Interviewer: The target is a bacterial GIY-YIG domain-containing protein: MVRQRSWSVYLVRCGDGALYTGITTDVSRRFAQHQQNGGKGAKYLRGKGPLQIVFKKEIGRRGLALRIERKIKRLSKGRKEELIEQDDMIKHMVTQAKEEPGSLACRA

The starting design is a 90-residue minibinder: MSKIERVINALIDEMSAIVAKLARSPAEEARFELEAYKAVDYSFDLIYDGEPLSEIIAFASELVSENMKSNPELAKKLIEAAKRKISELQ

Predicted complex (target, then binder):
Amino acid sequence: MVRQRSWSVYLVRCGDGALYTGITTDVSRRFAQHQQNGGKGAKYLRGKGPLQIVFKKEIGRRGLALRIERKIKRLSKGRKEELIEQDDMIKHMVTQAKEEPGSLACRA
Amino acid sequence: MSKIERVINALIDEMSAIVAKLARSPAEEARFELEAYKAVDYSFDLIYDGEPLSEIIAFASELVSENMKSNPELAKKLIEAAKRKISELQ
Repeated sequence: MVRQRSWSVYLVRCGDGALYTGITTDVSRRFAQHQQNGGKGAKYLRGKGPLQIVFKKEIGRRGLALRIERKIKRLSKGRKEELIEQDDMIKHMVTQAKEEPGSLACRA
Repeated sequence: MSKIERVINALIDEMSAIVAKLARSPAEEARFELEAYKAVDYSFDLIYDGEPLSEIIAFASELVSENMKSNPELAKKLIEAAKRKISELQ
């Protein structure tokens, strides 16, 4: 039986204060990759240290996590800062995303 | 370094080169590099989850197509690279 992993959304703060949004099945592993020499991390983050995880939330299914990532990426920086500070904001986003009809683009 | 890590690193390098060559502006280059790396990252997780390679390739292709539809030549090249590199894991 193939093991199903849960997807999380996370935000990384860069040294210049900018925010990077991503999803992964293992935040600790992915963040370590962003910090490693050798280029496994996102190229956007190279040279932008020090890096810090400032938000993470387990979401669940891949399609739901992708939907949440898209919603977060469309937020202004100020709204992303609110997301980091206010636990209820991500909970409302998840609830709304679960109630939406299945997107044909997000079936996985 | 595992075979999976070697293949993924090679794919990252190839995708970065394709974006640098075919992006039509610095802004497009920056955005497409970010989205290409995300597609690779998400594929990496699926590989470790044991998903069939054909499903991983389909997923990566869909993400690249959706996120880079404004530059279909570039998107096609990234999809071809992903198919070729991920297939090496068979």

How does it sit?

Designer: Mostly on its second helix. There, binder Y37 lies against target A42 and K43, Y42 against I23 and L66, and K38, D41, D45 and D49 form salt bridges with target E69, R30, R29 and R5, respectively. Helix 1 reaches target K40 and K43, while helix 3 meets R62 and L66. None of these binders has been made or tested, so all structures and binding effects are predictions.

Interviewer: What does I8Q do in helix 1?

Designer: I8 has no lasting contact with the target. The mutant ranks far better and becomes the current lead. Q8 only grazes target R30, while binder Y42 trades target W7 for G22 and binder F59 picks up W7. The interface may settle differently, but the glutamine's own contact hardly explains the gain.

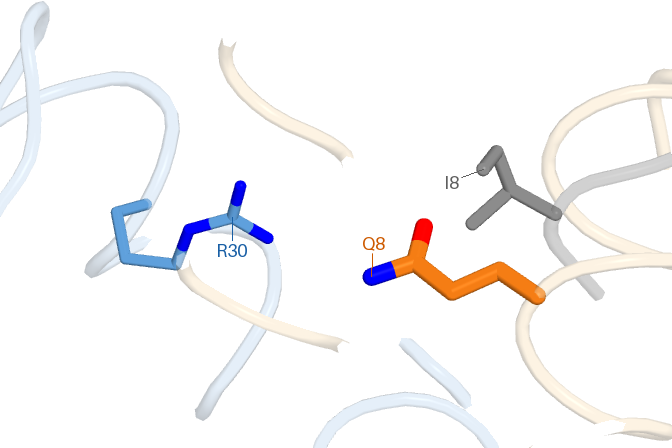
I8Q beside target R30, with the old side chain gray, the new one orange and target residues blue. The close-ups each come from a single predicted structure, whose polar contacts are dashed; the discussion ignores those that don't recur across predictions.

Interviewer: What about adding E33G and E51Y?

Designer: In the current lead, E33 on helix 2 has no steady partner, and loop residue E51 brushes target R3. Predicted affinity increases, so both edits are kept. The backbones of G33 and L34 hydrogen-bond to target Y44, and Y51 rests on target V2. Glycine may allow a closer approach, though neither edit can be credited alone.

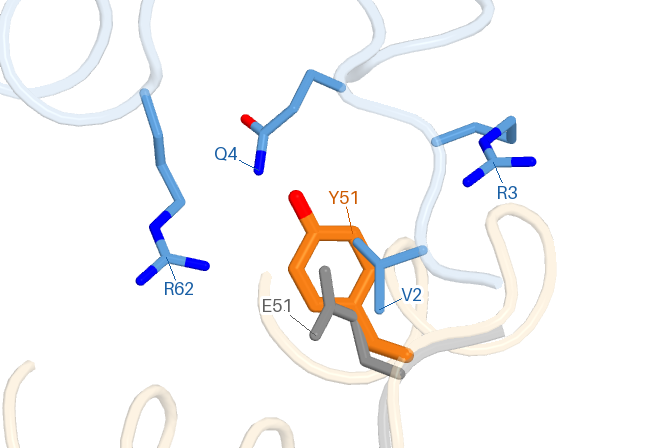
E51Y with target V2, R3, Q4 and R62.

Interviewer: And D49Y with N67W?

Designer: D49 forms a salt bridge with target R5 and hydrogen bonds with T25 and the R3 backbone. N67, on helix 3, skims target K73. The ranking is about level, and the current lead stays. Y49 keeps contact with target R5 and T25, and W67 lies against L66 and R70. Added packing may offset the lost salt bridge.

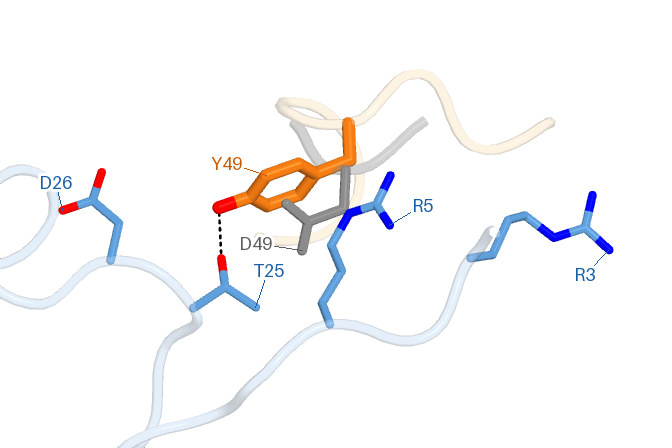
D49Y with target R3, R5, T25 and D26.

Interviewer: How does D49L fare with F59Y?

Designer: D49 holds target R3, R5 and T25, and F59 on helix 3 sits against W7, R62 and L66. This mutant is far inferior by the score and is dropped. It has no reliable modelled placement. Leucine cannot make aspartate's polar bonds, but either edit could be responsible.

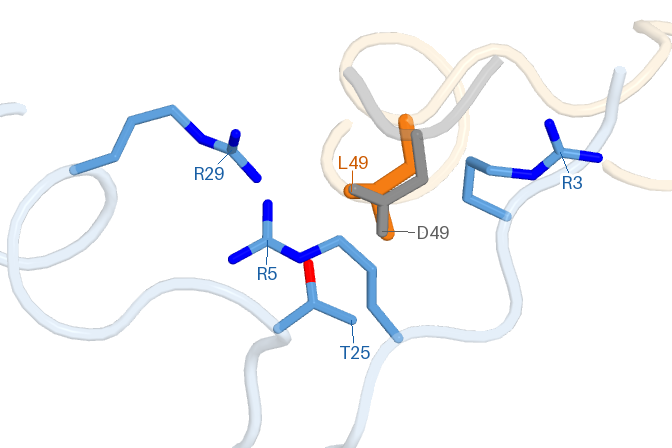
D49L laid onto the earlier pose, near target R3, R5, T25 and R29.

Interviewer: What happens with G50L?

Designer: G50, in the loop after helix 2, lightly touches target M1 and V2. Predicted affinity decreases sharply, so glycine stays. The binding geometry is uncertain. Perhaps the turn needs glycine's backbone freedom, or lacks room for leucine.

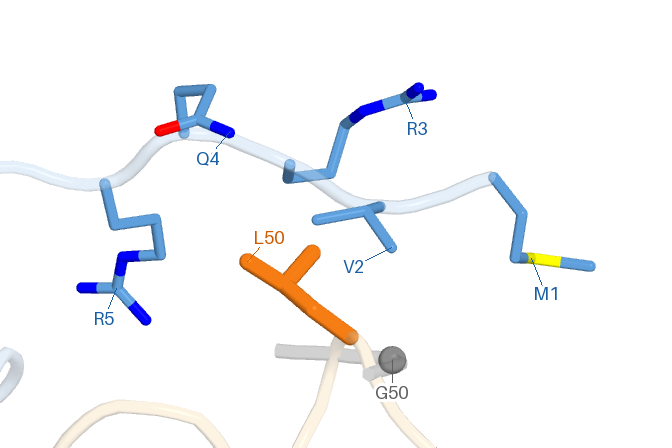
G50L laid onto the earlier pose, beside target M1 through R5.

Interviewer: Suppose Y42L and F59Y come together?

Designer: Y42 contacts target G22, I23 and L66 and hydrogen-bonds to E69. F59 covers the adjoining patch of W7, R62 and L66. The pair ranks far worse and is set aside. No dependable pose emerges. Both edits may disturb packing around target L66, though this mutant cannot separate them.

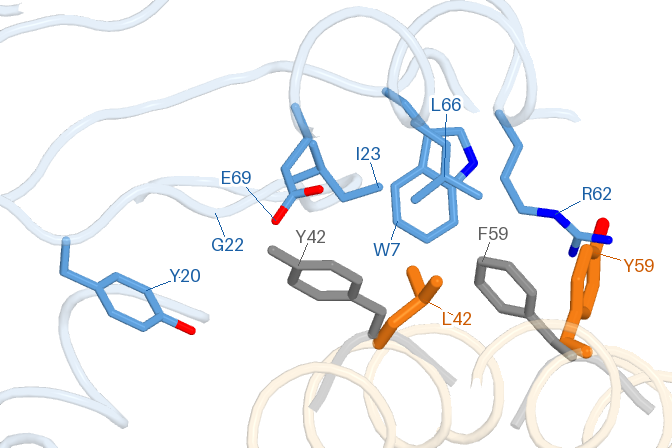
Y42L and F59Y laid onto the earlier pose, with target W7, I23, R62, L66 and E69.

Interviewer: And K38W with F59D?

Designer: K38 lies along target Y20, hydrogen-bonds to the T21 backbone and pairs with E69. F59 has its W7, R62 and L66 patch. The combination is computed to be highly unfavorable and is not kept. Its placement is unresolved. Plausibly, one edit costs a charge pair while the other puts a charge against a largely nonpolar surface.

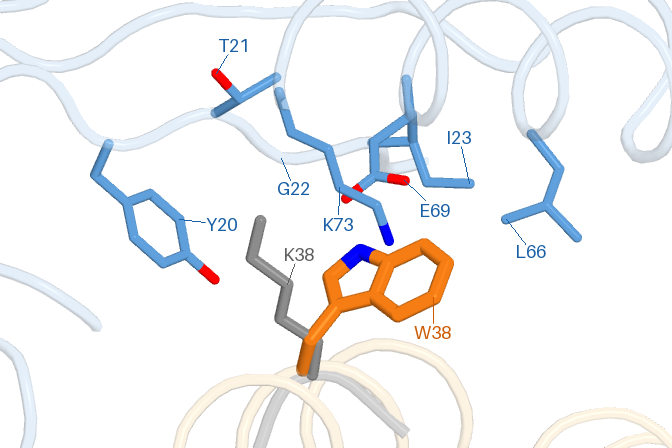
K38W laid onto the earlier pose, with target Y20, T21, E69 and K73.

Interviewer: What does D45R do?

Designer: D45 hydrogen-bonds to target T24 and T25 and forms a salt bridge with R29. The mutant ranks far worse, so aspartate remains. The prediction offers no trustworthy contacts, but a long, positive side chain would probably repel R29 and fit poorly against the threonines.

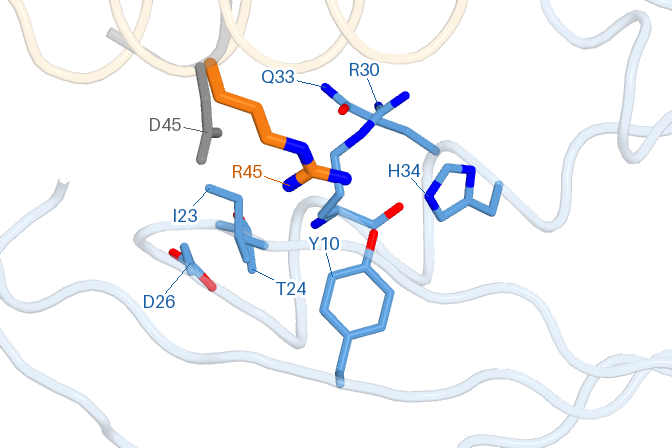
D45R laid onto the earlier pose, near target T24, D26, R30 and Q33.

Interviewer: How about Y42R?

Designer: Y42 lies across target G22, I23 and L66 and bonds to E69. Predicted affinity decreases greatly, and the edit is dropped. The complex has no clear arrangement. Arginine could in principle pair with E69, but likely cannot replace the ring's packing.

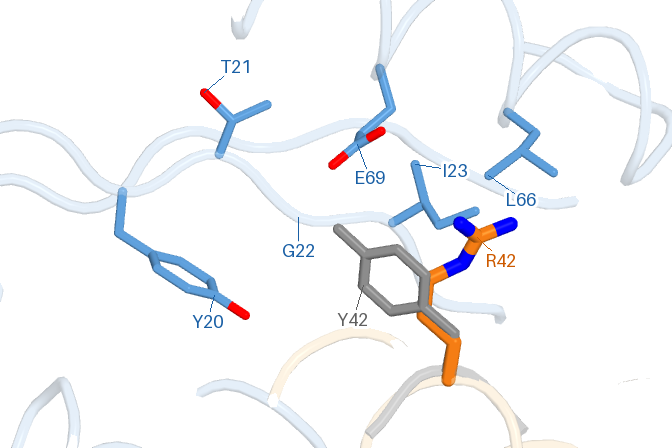
Y42R laid onto the earlier pose, with target G22, I23, L66 and E69.

Interviewer: What comes of G33M?

Designer: G33 hydrogen-bonds through its backbone to target Y44. Methionine is far inferior by the score, so glycine stays. The binder shifts, M33 finds no steady partner, and the bonds from binder L34 to target Y44 and binder S16 to target K43 disappear. That suggests a long side chain here obstructs close approach.

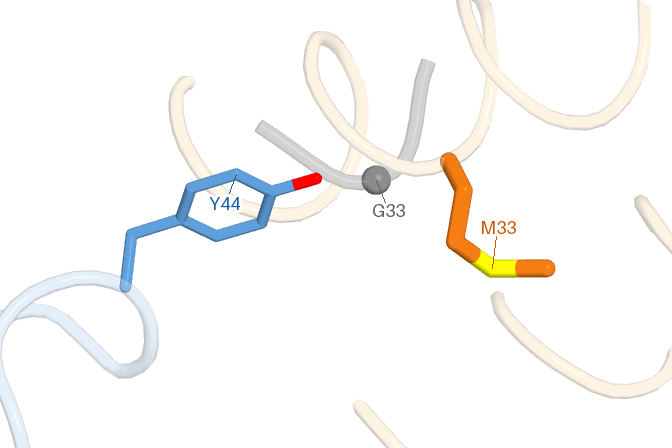
G33M beside target Y44.

Interviewer: And Y42L alone?

Designer: This removes the ring from target G22, I23 and L66, along with the hydroxyl that bonds to E69. It ranks far worse and is discarded. No pose is convincing. With arginine also doing poorly, the site seems to favor tyrosine's combination of a flat ring and a polar tip.

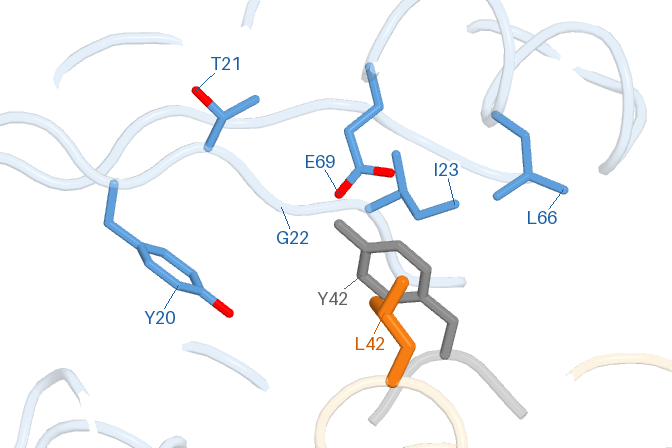
Y42L with target G22, I23, L66 and E69.

Interviewer: What about F59Y alone?

Designer: F59 nestles against target W7, R62 and L66. Adding a hydroxyl is computed to be strongly unfavorable, so phenylalanine remains. Y59 keeps only R62, probably because the hydroxyl suits the nonpolar patch badly. This edit could account for both earlier pairs containing it, leaving the effect of D49L unknown.

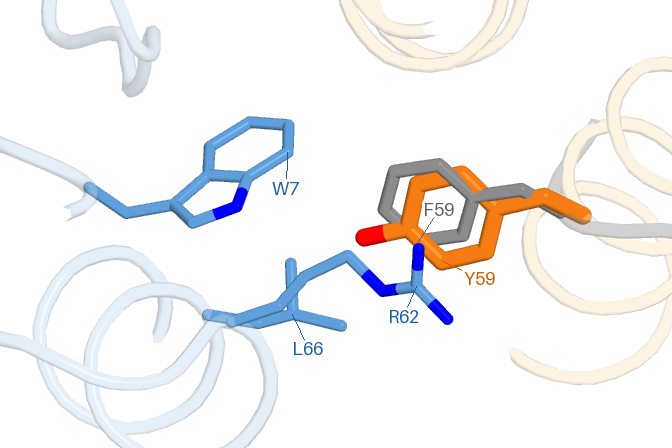
F59Y with target W7, R62 and L66.

Interviewer: How does Y48I fare?

Designer: Y48, late in helix 2, leans on target R29. The mutant ranks worse, and the current lead holds. I48 still meets R29, but binder D49 loses its salt bridge to target R5, and binder Y42 its packing against E69. The branched side chain may seat the helix less well.

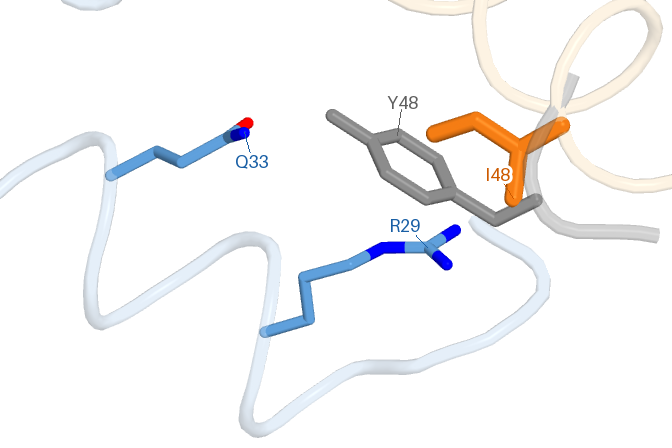
Y48I with target R29 and Q33.

Interviewer: What if S16K joins D41E?

Designer: S16 on helix 1 hydrogen-bonds to target K43, and D41 pairs with target R30. Predicted affinity decreases steeply, and neither edit is kept. The binder cannot be placed with confidence. Lysine may repel K43, or glutamate may be too long beside R30.

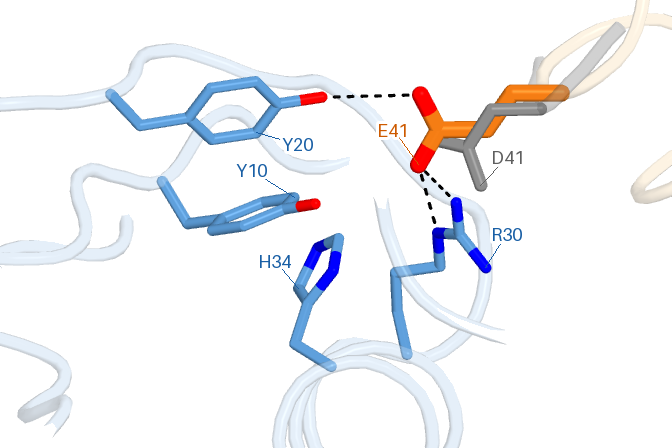
D41E with target Y10, Y20, R30 and H34.

Interviewer: And D41N?

Designer: D41 rests against target R30 and forms a salt bridge with it. The mutant is superior by the score and becomes the current lead. N41 still rests there and adds a hydrogen bond from its own backbone to R30, while binder Q8 bonds to target Q33. Size and polarity may matter more here than charge.

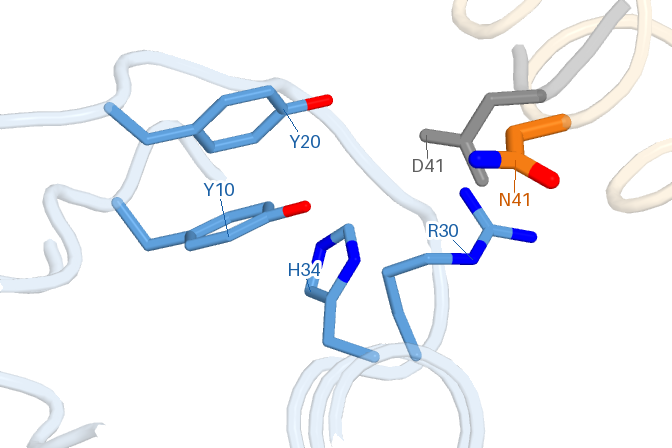
D41N with target Y10, Y20, R30 and H34.

Interviewer: What do Y37K and D49G do together?

Designer: Y37 now sits among target Y20, H34, G41, Y44 and L45, hydrogen-bonding to H34. D49 holds target R5 and T25. The pair ranks far worse and is dropped. Its pose is uncertain. Losing the enclosed ring, the aspartate's bonds, or both could explain that.

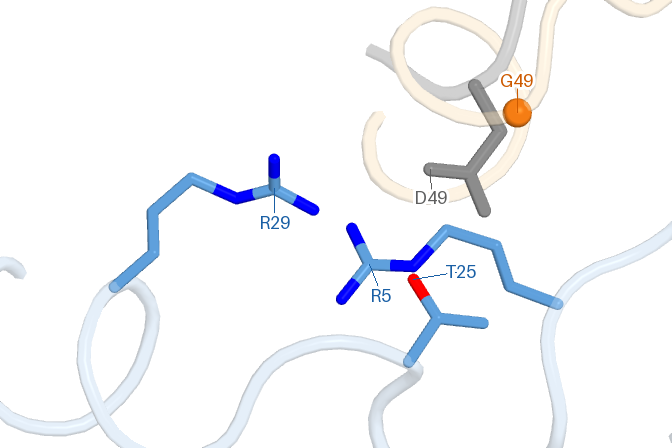
D49G laid onto the earlier pose, near target R5, T25 and R29.

Interviewer: What about D13K?

Designer: D13 on helix 1 forms a salt bridge with target K40. Predicted affinity is essentially unchanged, so the current lead stands. K13 still lies against K40 without the charge pairing, which suggests that bridge contributes little.

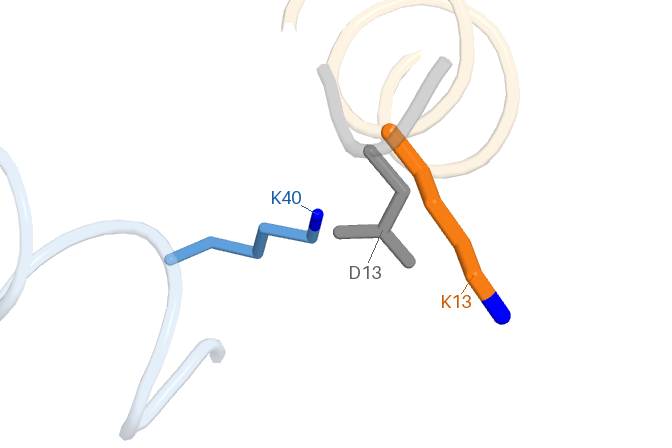
D13K beside target K40.

Interviewer: And N9H?

Designer: N9, also on helix 1, just reaches target Q36 and G39. The mutant ranks about the same and is not adopted. H9 only grazes Q36, so the position is probably too peripheral for this swap to matter.

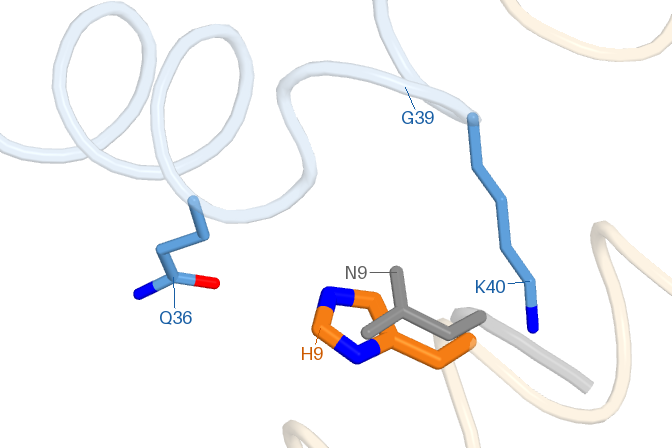
N9H with target Q36, G39 and K40.

Interviewer: Which design ranks best overall?

Designer: The one carrying I8Q, E33G, D41N and E51Y, which ranks far better than the start and has a confidently predicted interface: MSKIERVQNALIDEMSAIVAKLARSPAEEARFGLEAYKAVNYSFDLIYDGYPLSEIIAFASELVSENMKSNPELAKKLIEAAKRKISELQ

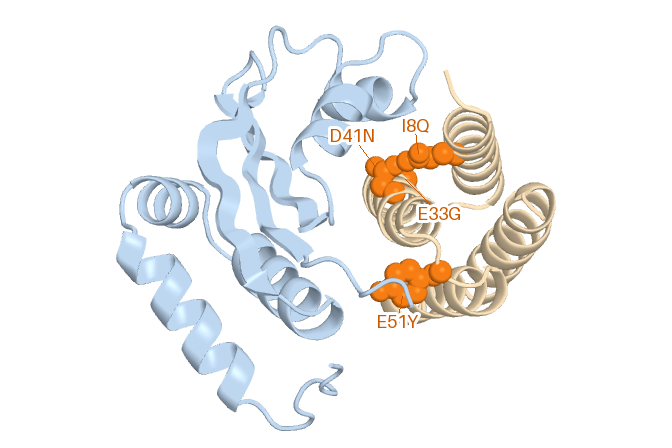
The whole final complex, with the target pale blue, the binder pale orange and side chains that differ from the start as orange spheres.

Interviewer: So what does this target want from a binder?

Designer: The predictions favor an interface carried by helix 2, with help from helix 3. Single edits support tyrosine at binder 42 against target I23, L66 and E69, phenylalanine at 59 by R62 and L66, aspartate at 45 facing T24 and R29, and tyrosine at 48 on R29. They also favor glutamine at 8, neutral asparagine at 41, and glycine at 33 and 50. Binder Y37 and K38 look important from their contacts, but are changed only in pairs, as are D49 and position 51.

The changes to avoid, by these predictions, are bulk at binder 33 or 50, arginine at 45, loss of the ring at 42 and a hydroxyl at 59. Salt bridges need judging individually: those from binder 13 and 41 appear dispensable, whereas the aspartate at 45, which also makes hydrogen bonds, looks worth keeping.